# Substitutions in a minibinder against a DUF4314 domain-containing protein

The binder covered a surface of strands and adjoining loops on a DUF4314 domain-containing protein from Oscillospiraceae. The strands presented a mixture of hydrophobic and polar side chains, while the loops carried acidic, basic and nonpolar ones.

Target sequence, possibly a single domain of the protein: MRVQHYKEEFPAGTRVLLVHMNKDPRPVPDNTKGTVCLVDDIGQIHCFFENGTSHTLIPGVDIFRKL

Starting sequence of the 94-residue helical minibinder: MSELERLVERVAERFPPEDRETAREGLRIVARAARRRGHRDYLIRELREALELARDPENRADGIDVLKGAREGPASALRRFNTFMFRARMRAAQ

Structure prediction before any mutation:
């Protein structure tokens, strides 16, 4: 159920602000804007970020919000 | 041997001999992370696709770098593998 909730909350095209990415050796920088591509079946949110990289957001681990 | 373990071995075998043990070890770390989080079936599906994606040498080169890093950062190994799979799919779609 939680995964389905994130899929509904973050449809493709949703704009997000990554405030801080935790526990990653190559994090996307703080305060980088991005666009949701999809939410996968384990609830990770795949985004294309304005710094030119693709990465995921993990609810409960990373600090992010919708724009 | 479980289906997940079988797929780990098959994906590792796509890599050149000099990279196989590194790939196997990295994939085992990813698989352990997936099992601990209850994501076994998800990773089985991802590894089936990885068998096809690893036919491309560019995907193998990218993948071996990710799998080398799994030992240094096991806590993020599944996240990094997922990001690699996304890149590999984007490459294939060109």
């Amino acid at each position: 159920m939680r995964v389905q909730h994130y899929k509904e909350e973050f449809p493709a095209g949703t704009r997000v602000l990554l405030v801080h990415m935790n526990k990653d050796p190559r994090p996307v920088p703080d305060n980088t804007k991005g666009t949701v591509c999809l939410v996968d079946d384990i609830g990770q949110i795949h985004c294309f970020f304005e710094n030119g990289t693709s990465h995921t957001l993990i609810p409960g681990v990373d600090i992010f919000r919708k724009l | 041997m479980s289906e997940l373990e079988r797929l780990v071995e098959r994906v590792a075998e796509r890599f050149p001999p000099e990279d196989r043990e590194t790939a196997r070890e990295g994939l085992r770390i990813v698989a352990r992370a997936a099992r601990r989080r209850g994501h076994r079936d998800y990773l089985i599906r991802e590894l089936r696709e990885a068998l096809e994606l690893a036919r491309d040498p560019e995907n193998r080169a990218d993948g071996i770098d990710v799998l080398k890093g799994a030992r240094e950062g096991p806590a993020s190994a599944l996240r990094r593998f997922n990001t690699f799979m996304f890149r590999a799919r984007m490459r294939a779609a060109q």

At the start, binder helix 3 placed His39 against target Ile42, Tyr42 against target Asp41 and Ile42, and Arg45 in a salt bridge with target Asp41. Binder helix 5 met the target through Leu78, Arg79, Arg80, Asn82 and Phe86. All structures and outcomes reported here were predicted by computation, and none was verified by measurement. Each mutant carried substitutions in the binder and was compared with its parent, the working design, meaning the best design up to that point.

(1) Predicted binding by the Arg79Gly + Phe86Tyr mutant trailed far behind that of the working design. Binder Arg79 had formed salt bridges with target Asp24 and Asp62, hydrogen-bonded to target Thr56 and the Asn22 backbone, and lain against target Met21, His55 and Ile58. Binder Phe86 had rested on target Cys37. The mutant could not be placed reliably on the target. Removal of the arginine side chain was a likely cause, although its effect was not separated from that of the new hydroxyl at position 86.

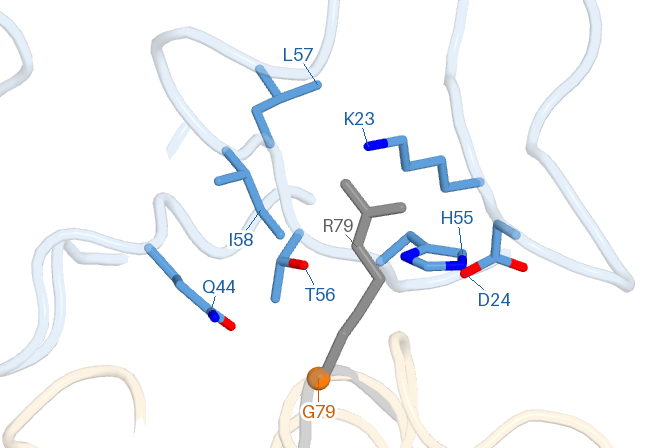
Arg79Gly laid onto the earlier design's pose, with the old side chain in gray, the new residue in orange and target residues, including Asp24, His55, Thr56 and Ile58, in blue. Here and below, any dashes link polar atoms that lie close in one sampled model; the description keeps to bonds found in a majority of the models.

(2) For binding to the target, Arg79Met + Arg80Thr was predicted to be strongly detrimental. No dependable binding arrangement emerged. Methionine could in principle imitate the nonpolar stem of Arg79, but had no charge to offer the target's aspartates. Threonine also shortened the neighbouring side chain, which had leaned on target Pro25, so either substitution could have contributed.

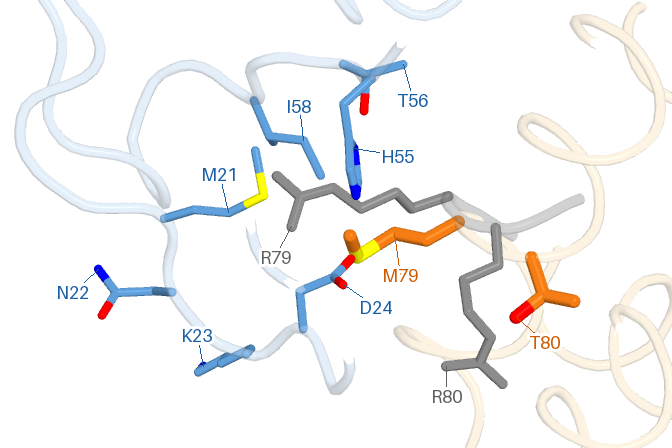
Arg79Met + Arg80Thr laid onto the earlier design's pose, beside target Met21, Asp24, His55 and Thr56.

(3) Leu78Ile appeared to have little or no effect on modelled binding. The leucine on helix 5 had sat against target Ile42, whereas the isoleucine, branched closer to the backbone, only grazed target Ile42 and Gln44. Elsewhere, binder Asp65 gained a salt bridge with target Arg26, possibly offsetting the looser fit. The starting sequence remained the working design.

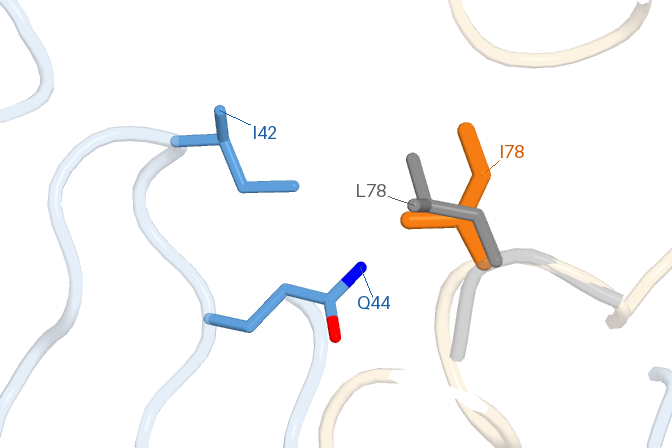
Leu78Ile beside target Ile42 and Gln44.

(4) Gly69Lys + Asn82Gly seemed to enhance predicted affinity greatly. On helix 4, Gly69 had made no lasting contact, and the lysine brought a positive charge close to target Arg26. On helix 5, Asn82 gave up its hydrogen bond to target Gln44, leaving a glycine that brushed target His46. Binder Arg79 gained a hydrogen bond to the backbone of target Thr56 and binder Arg80 to target His55, while binder Tyr42 lost contact with target Asp41. Neither substitution looked favorable locally. Removing bulk at position 82 may have let helix 5 settle better, but neither change was tested alone. Both were carried forward.

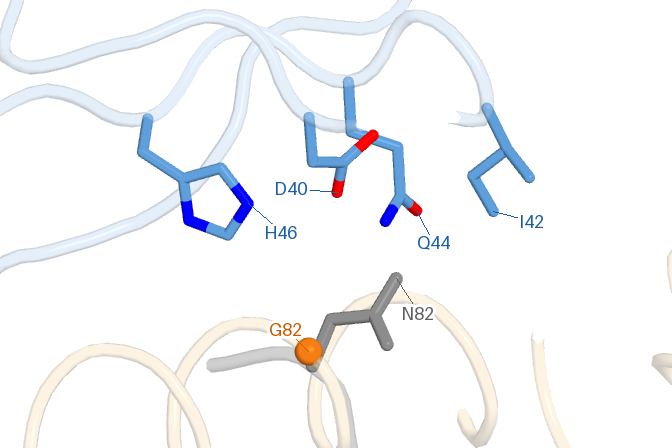
Asn82Gly near target Asp40, Ile42, Gln44 and His46.

(5) Computed binding by the Glu72Gln + Arg79Lys mutant fell far short of that of the working design. Glu72, on helix 4, had formed a salt bridge with target Arg26; the neutral glutamine merely skimmed target Pro25. Lys79 still paired with target Asp24 and Asp62 and bonded to the Thr56 backbone, but lost the contact with target His55 and the hydrogen bond to the Thr56 side chain. Binder Ser76 also left target Asp24. New links from binder Asp65 to target Arg26 and binder Thr83 to target Thr56 did not compensate. The lost negative charge, lysine's more limited hydrogen bonding, or both may have been responsible.

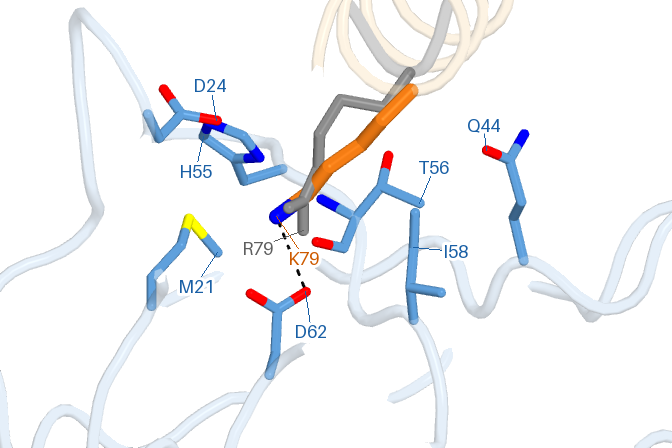
Arg79Lys among target Met21, Asp24, His55, Thr56, Ile58 and Asp62.

(6) As far as predicted binding went, Arg79Gln was highly detrimental. The model found no convincing placement for this mutant. Glutamine can form hydrogen bonds, but it is shorter than arginine and uncharged, so it could not replace the salt bridges to target Asp24 and Asp62. This single substitution showed that the modelled interface depended on Arg79 itself.

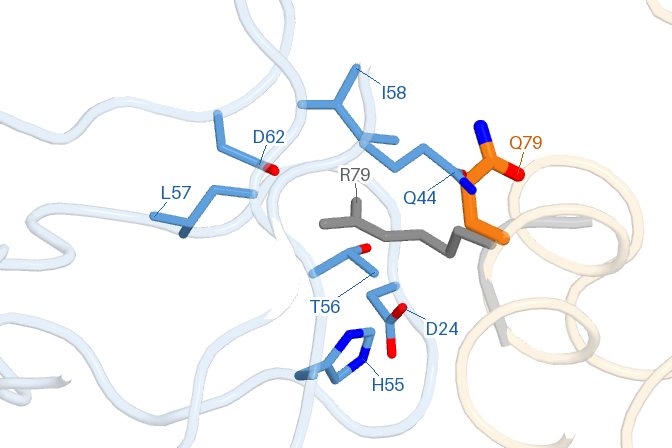
Arg79Gln laid onto the earlier design's pose, near target Asp24, His55, Thr56 and Asp62.

(7) Tyr42Leu appeared to impair modelled binding severely. The tyrosine on binder helix 3 had rested against target Ile42, and with leucine the binder's position on the target became uncertain. Hydrophobic character alone was apparently insufficient here, perhaps because leucine lacked the reach, flat ring and polar tip of tyrosine.

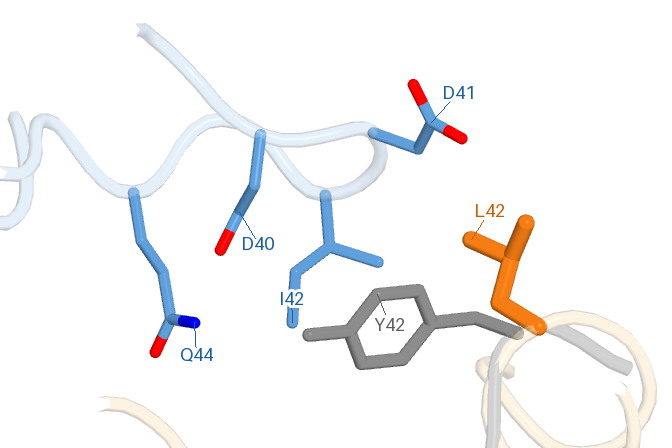
Tyr42Leu laid onto the earlier design's pose, near target Asp40, Asp41, Ile42 and Gln44.

(8) His39Tyr + Arg80Asp seemed to diminish predicted affinity sharply. Binder His39 had touched target Ile42, and in the working design Arg80 had formed a salt bridge with target Asp24 and a hydrogen bond with target His55. The mutant gave no trustworthy complex. An aspartate near target Asp24 could have been repelled, and the larger ring at position 39 could have crowded target Ile42, but these possibilities were not distinguished.

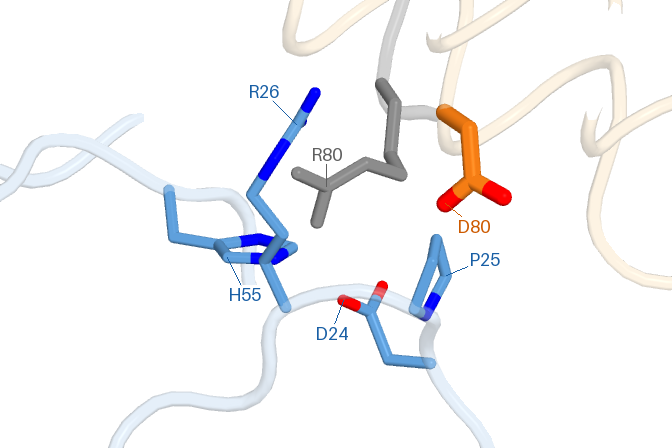
Arg80Asp beside target Asp24, Pro25, Arg26 and His55.

(9) Predicted binding by the Leu78Ile + Arg87Tyr mutant trailed that of the working design. Binder Ile78 again made only glancing contact with target Ile42 and Gln44. Farther along helix 5, Arg87 had scarcely reached target Ser54, whereas tyrosine lay against it and hydrogen-bonded to its backbone. Binder Arg79 and Thr83 gained hydrogen bonds to the target's Asn22 backbone and His55, respectively, while binder Ser76 lost contact with target Asp24. These contacts did not readily explain the decline. Leu78Ile had been neutral alone, but in an earlier background, so the tyrosine could not be blamed with certainty.

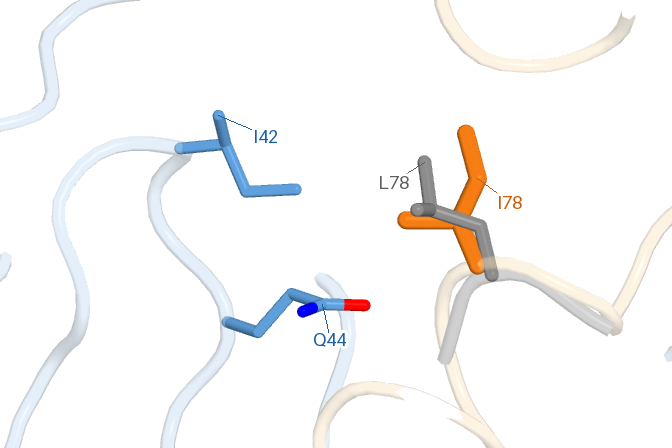
Leu78Ile with target Ile42 and Gln44.

(10) For binding to the target, Thr83Arg was computed to be strongly detrimental. The threonine on helix 5 had lightly touched target His46, Ser54, His55 and Thr56, and no reliable complex was obtained with arginine. Those light contacts may have reflected a shallow space over the target's strands, with too little room for a long, charged side chain.

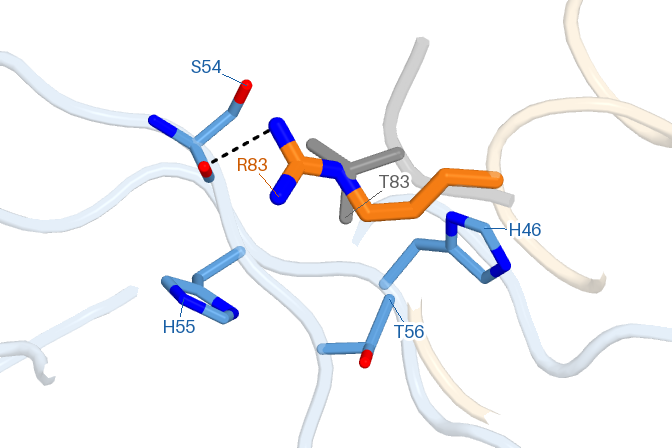
Thr83Arg facing target His46, Ser54, His55 and Thr56.

(11) Arg80Gln appeared to improve predicted binding. The arginine's salt bridge with target Asp24 and hydrogen bond with target His55 gave way to a hydrogen bond from glutamine to target Asp24. Binder Arg79 regained its bond to the backbone of target Asn22, binder Tyr42 returned to target Asp41, and binder Glu72 met target Pro25, although binder Ser76 left target Asp24. A neutral amide may have suited this aspartate while easing repulsion with the adjacent Arg79, which shared it. Gln80 entered the working design.

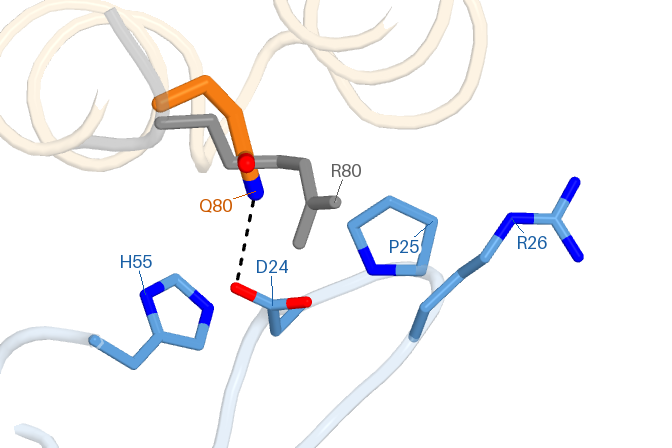
Arg80Gln beside target Asp24, Pro25, Arg26 and His55.

(12) Tyr42Phe seemed to diminish computed affinity greatly. Phenylalanine lay against target Asp41 and Ile42, as tyrosine had. Elsewhere, however, binder Glu72 lost its contacts with target Pro25 and Arg26, and binder Arg79 its bond to the backbone of target Asn22. The result implied that the hydroxyl mattered beside this acidic stretch, but no hydrogen bond had been seen for it, and the local contacts left the effect unexplained.

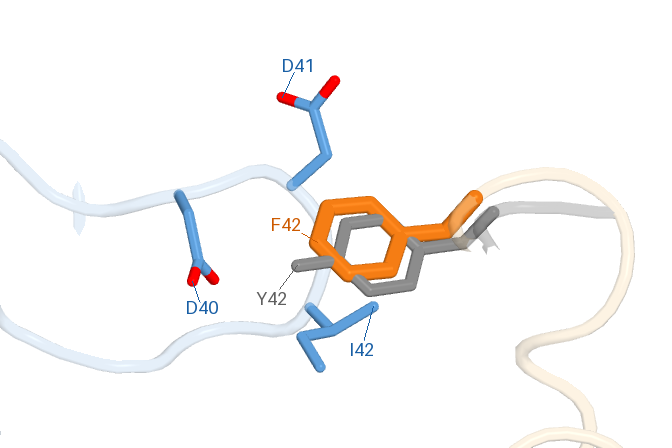
Tyr42Phe next to target Asp40, Asp41 and Ile42.

(13) Predicted binding by the Lys69Arg + Gly73Val mutant surpassed that of the working design. Binder Lys69 had lain along target Arg26; arginine covered target Pro25 as well, despite the nearby like charge. In the loop after helix 4, Gly73 had hardly met target Pro25, whereas valine nestled against target Lys23 and Pro25. Broader coverage of the proline ring and the nonpolar stems of its neighbours probably helped, though the share of each substitution was unknown. Both were retained.

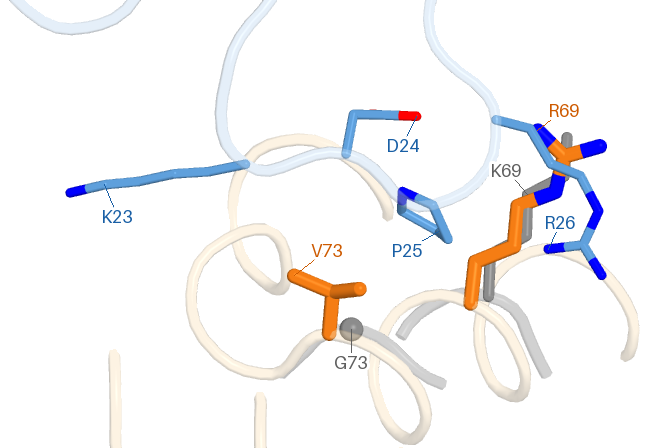
Lys69Arg + Gly73Val along target Lys23, Asp24, Pro25 and Arg26.

(14) As far as modelled binding went, Arg45Gly + Phe86Ile was highly detrimental. Binder Arg45 by now only brushed target Asp41, and glycine made no persistent contact. Binder Phe86 had spread across target Cys37, Leu38, His46, Phe48 and Ser54, of which isoleucine reached only Leu38 and His46. Binder Arg87 also lost the hydrogen bonds it had come to make with target Ser54. Poorer coverage of this largely hydrophobic patch was a plausible cause, although glycine could also have destabilized helix 3.

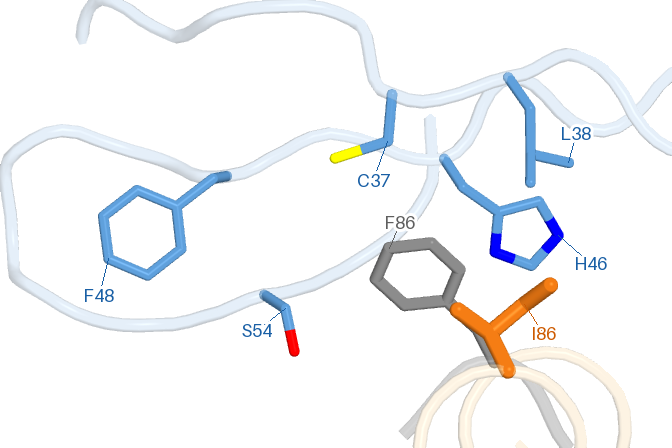
Phe86Ile over target Cys37, Leu38, His46, Phe48 and Ser54.

(15) Arg79Ala appeared to impair predicted binding severely. The mutant had no well-defined position on the target. A methyl group could supply neither the salt bridges to target Asp24 and Asp62 nor the side-chain hydrogen bonds to target Asn22 and Thr56, and offered little surface to target Met21, His55 and Ile58. Because alanine suits helices, the result pointed to lost interactions rather than a disrupted helix.

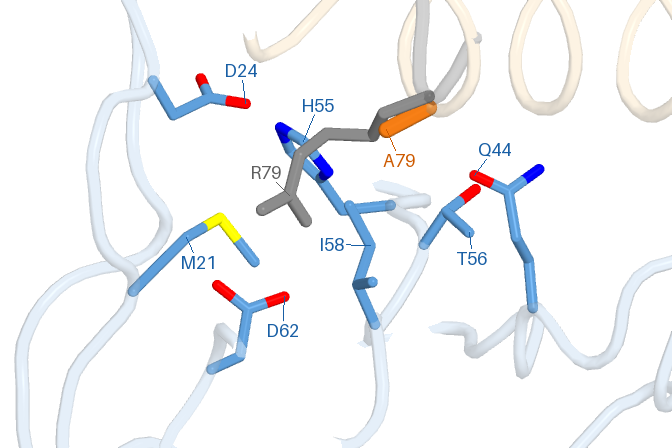
Arg79Ala among target Met21, Asp24, His55, Thr56, Ile58 and Asp62.

(16) Tyr42Met + Arg87Glu seemed to reduce expected affinity sharply. Methionine kept the tyrosine's contact with target Ile42 but not with Asp41. Glutamate still hydrogen-bonded to target Ser54 but lost arginine's bond to that residue's backbone, perhaps because a carboxylate cannot act as a donor. The backbone of binder Arg79 also lost its bond to target Gln44. The outcome agreed with the other replacements of Tyr42, leaving the cost of the charge reversal unresolved.

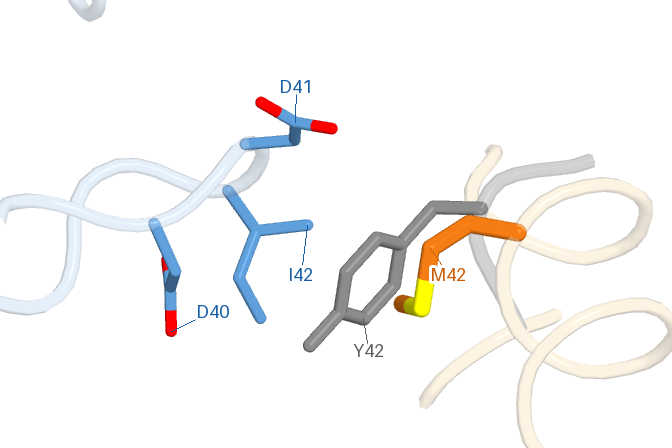
Tyr42Met next to target Asp40, Asp41 and Ile42.

(17) Computed binding by the Arg45Leu + Phe86Pro mutant lagged far behind that of the working design. No credible bound arrangement was found. Proline removed the ring that had covered the target's strands around Leu38 and Phe48 and, lacking a backbone amide hydrogen, may have distorted helix 5. Leucine replaced an arginine only marginally in contact with target Asp41, but a contribution from it could not be excluded.

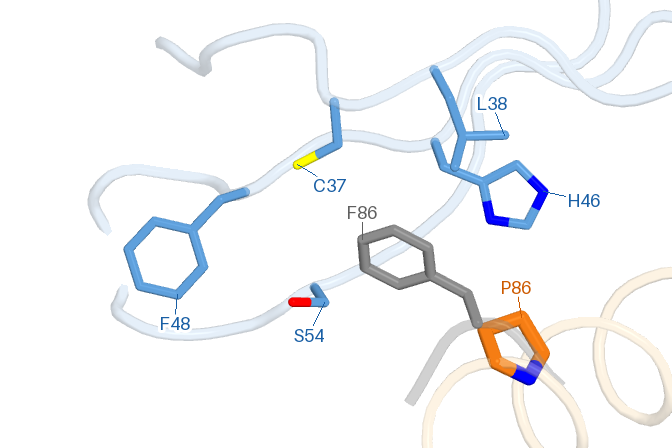
Phe86Pro over target Cys37, Leu38, His46, Phe48 and Ser54.

(18) For binding to the target, Leu78Tyr was predicted to be strongly detrimental. Tyrosine still rested on target Ile42, but the backbones of binder residues 78 and 79 no longer hydrogen-bonded to target Gln44. Binder Arg79 also lost its bond to the side chain of target Thr56, and binder Val73 parted from target Lys23. The bulkier ring may have wedged this part of helix 5 away from the surface.

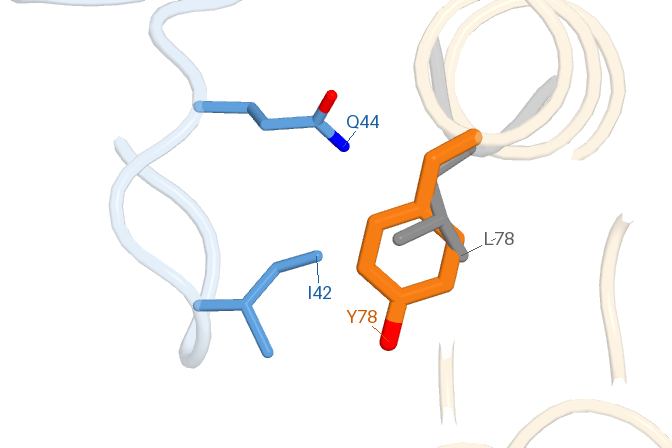
Leu78Tyr beside target Ile42 and Gln44.

The best design overall was mutant 13, which differed from the start by Gly69Arg + Gly73Val + Arg80Gln + Asn82Gly. Its predicted binding far surpassed that of the starting design, and its interface was modelled with confidence.

Final sequence: MSELERLVERVAERFPPEDRETAREGLRIVARAARRRGHRDYLIRELREALELARDPENRADGIDVLKRAREVPASALRQFGTFMFRARMRAAQ

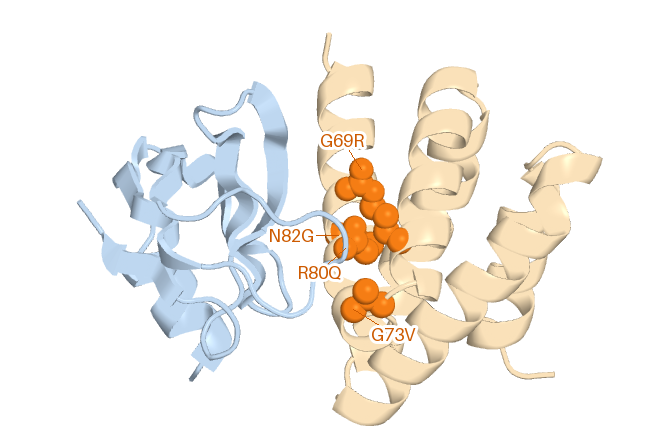
The whole final complex, with the target in pale blue, the binder in pale orange and the side chains that differ from the start as orange spheres.

The predictions favored an interface built around binder Arg79, whose charge, hydrogen-bond donors and long stem matched target Asp24, Asp62, Thr56 and the adjacent nonpolar residues. Against target Ile42, they favored tyrosine specifically at binder position 42 and a medium-sized aliphatic side chain at 78. Beside target Asp24, a neutral glutamine at binder position 80 was preferred to arginine. Evidence from paired substitutions, and therefore less certain, supported binder Phe86 over the hydrophobic strand patch, a minimal residue at 82, and binder Arg69, Glu72 and Val73 along the target loop from Lys23 to Arg26. The predictions disfavored replacing binder Arg79 or Tyr42, even with similar residues, and adding bulk at positions 78 or 83. More tentatively, they argued against an acid at 80 and a smaller or helix-breaking residue at 86.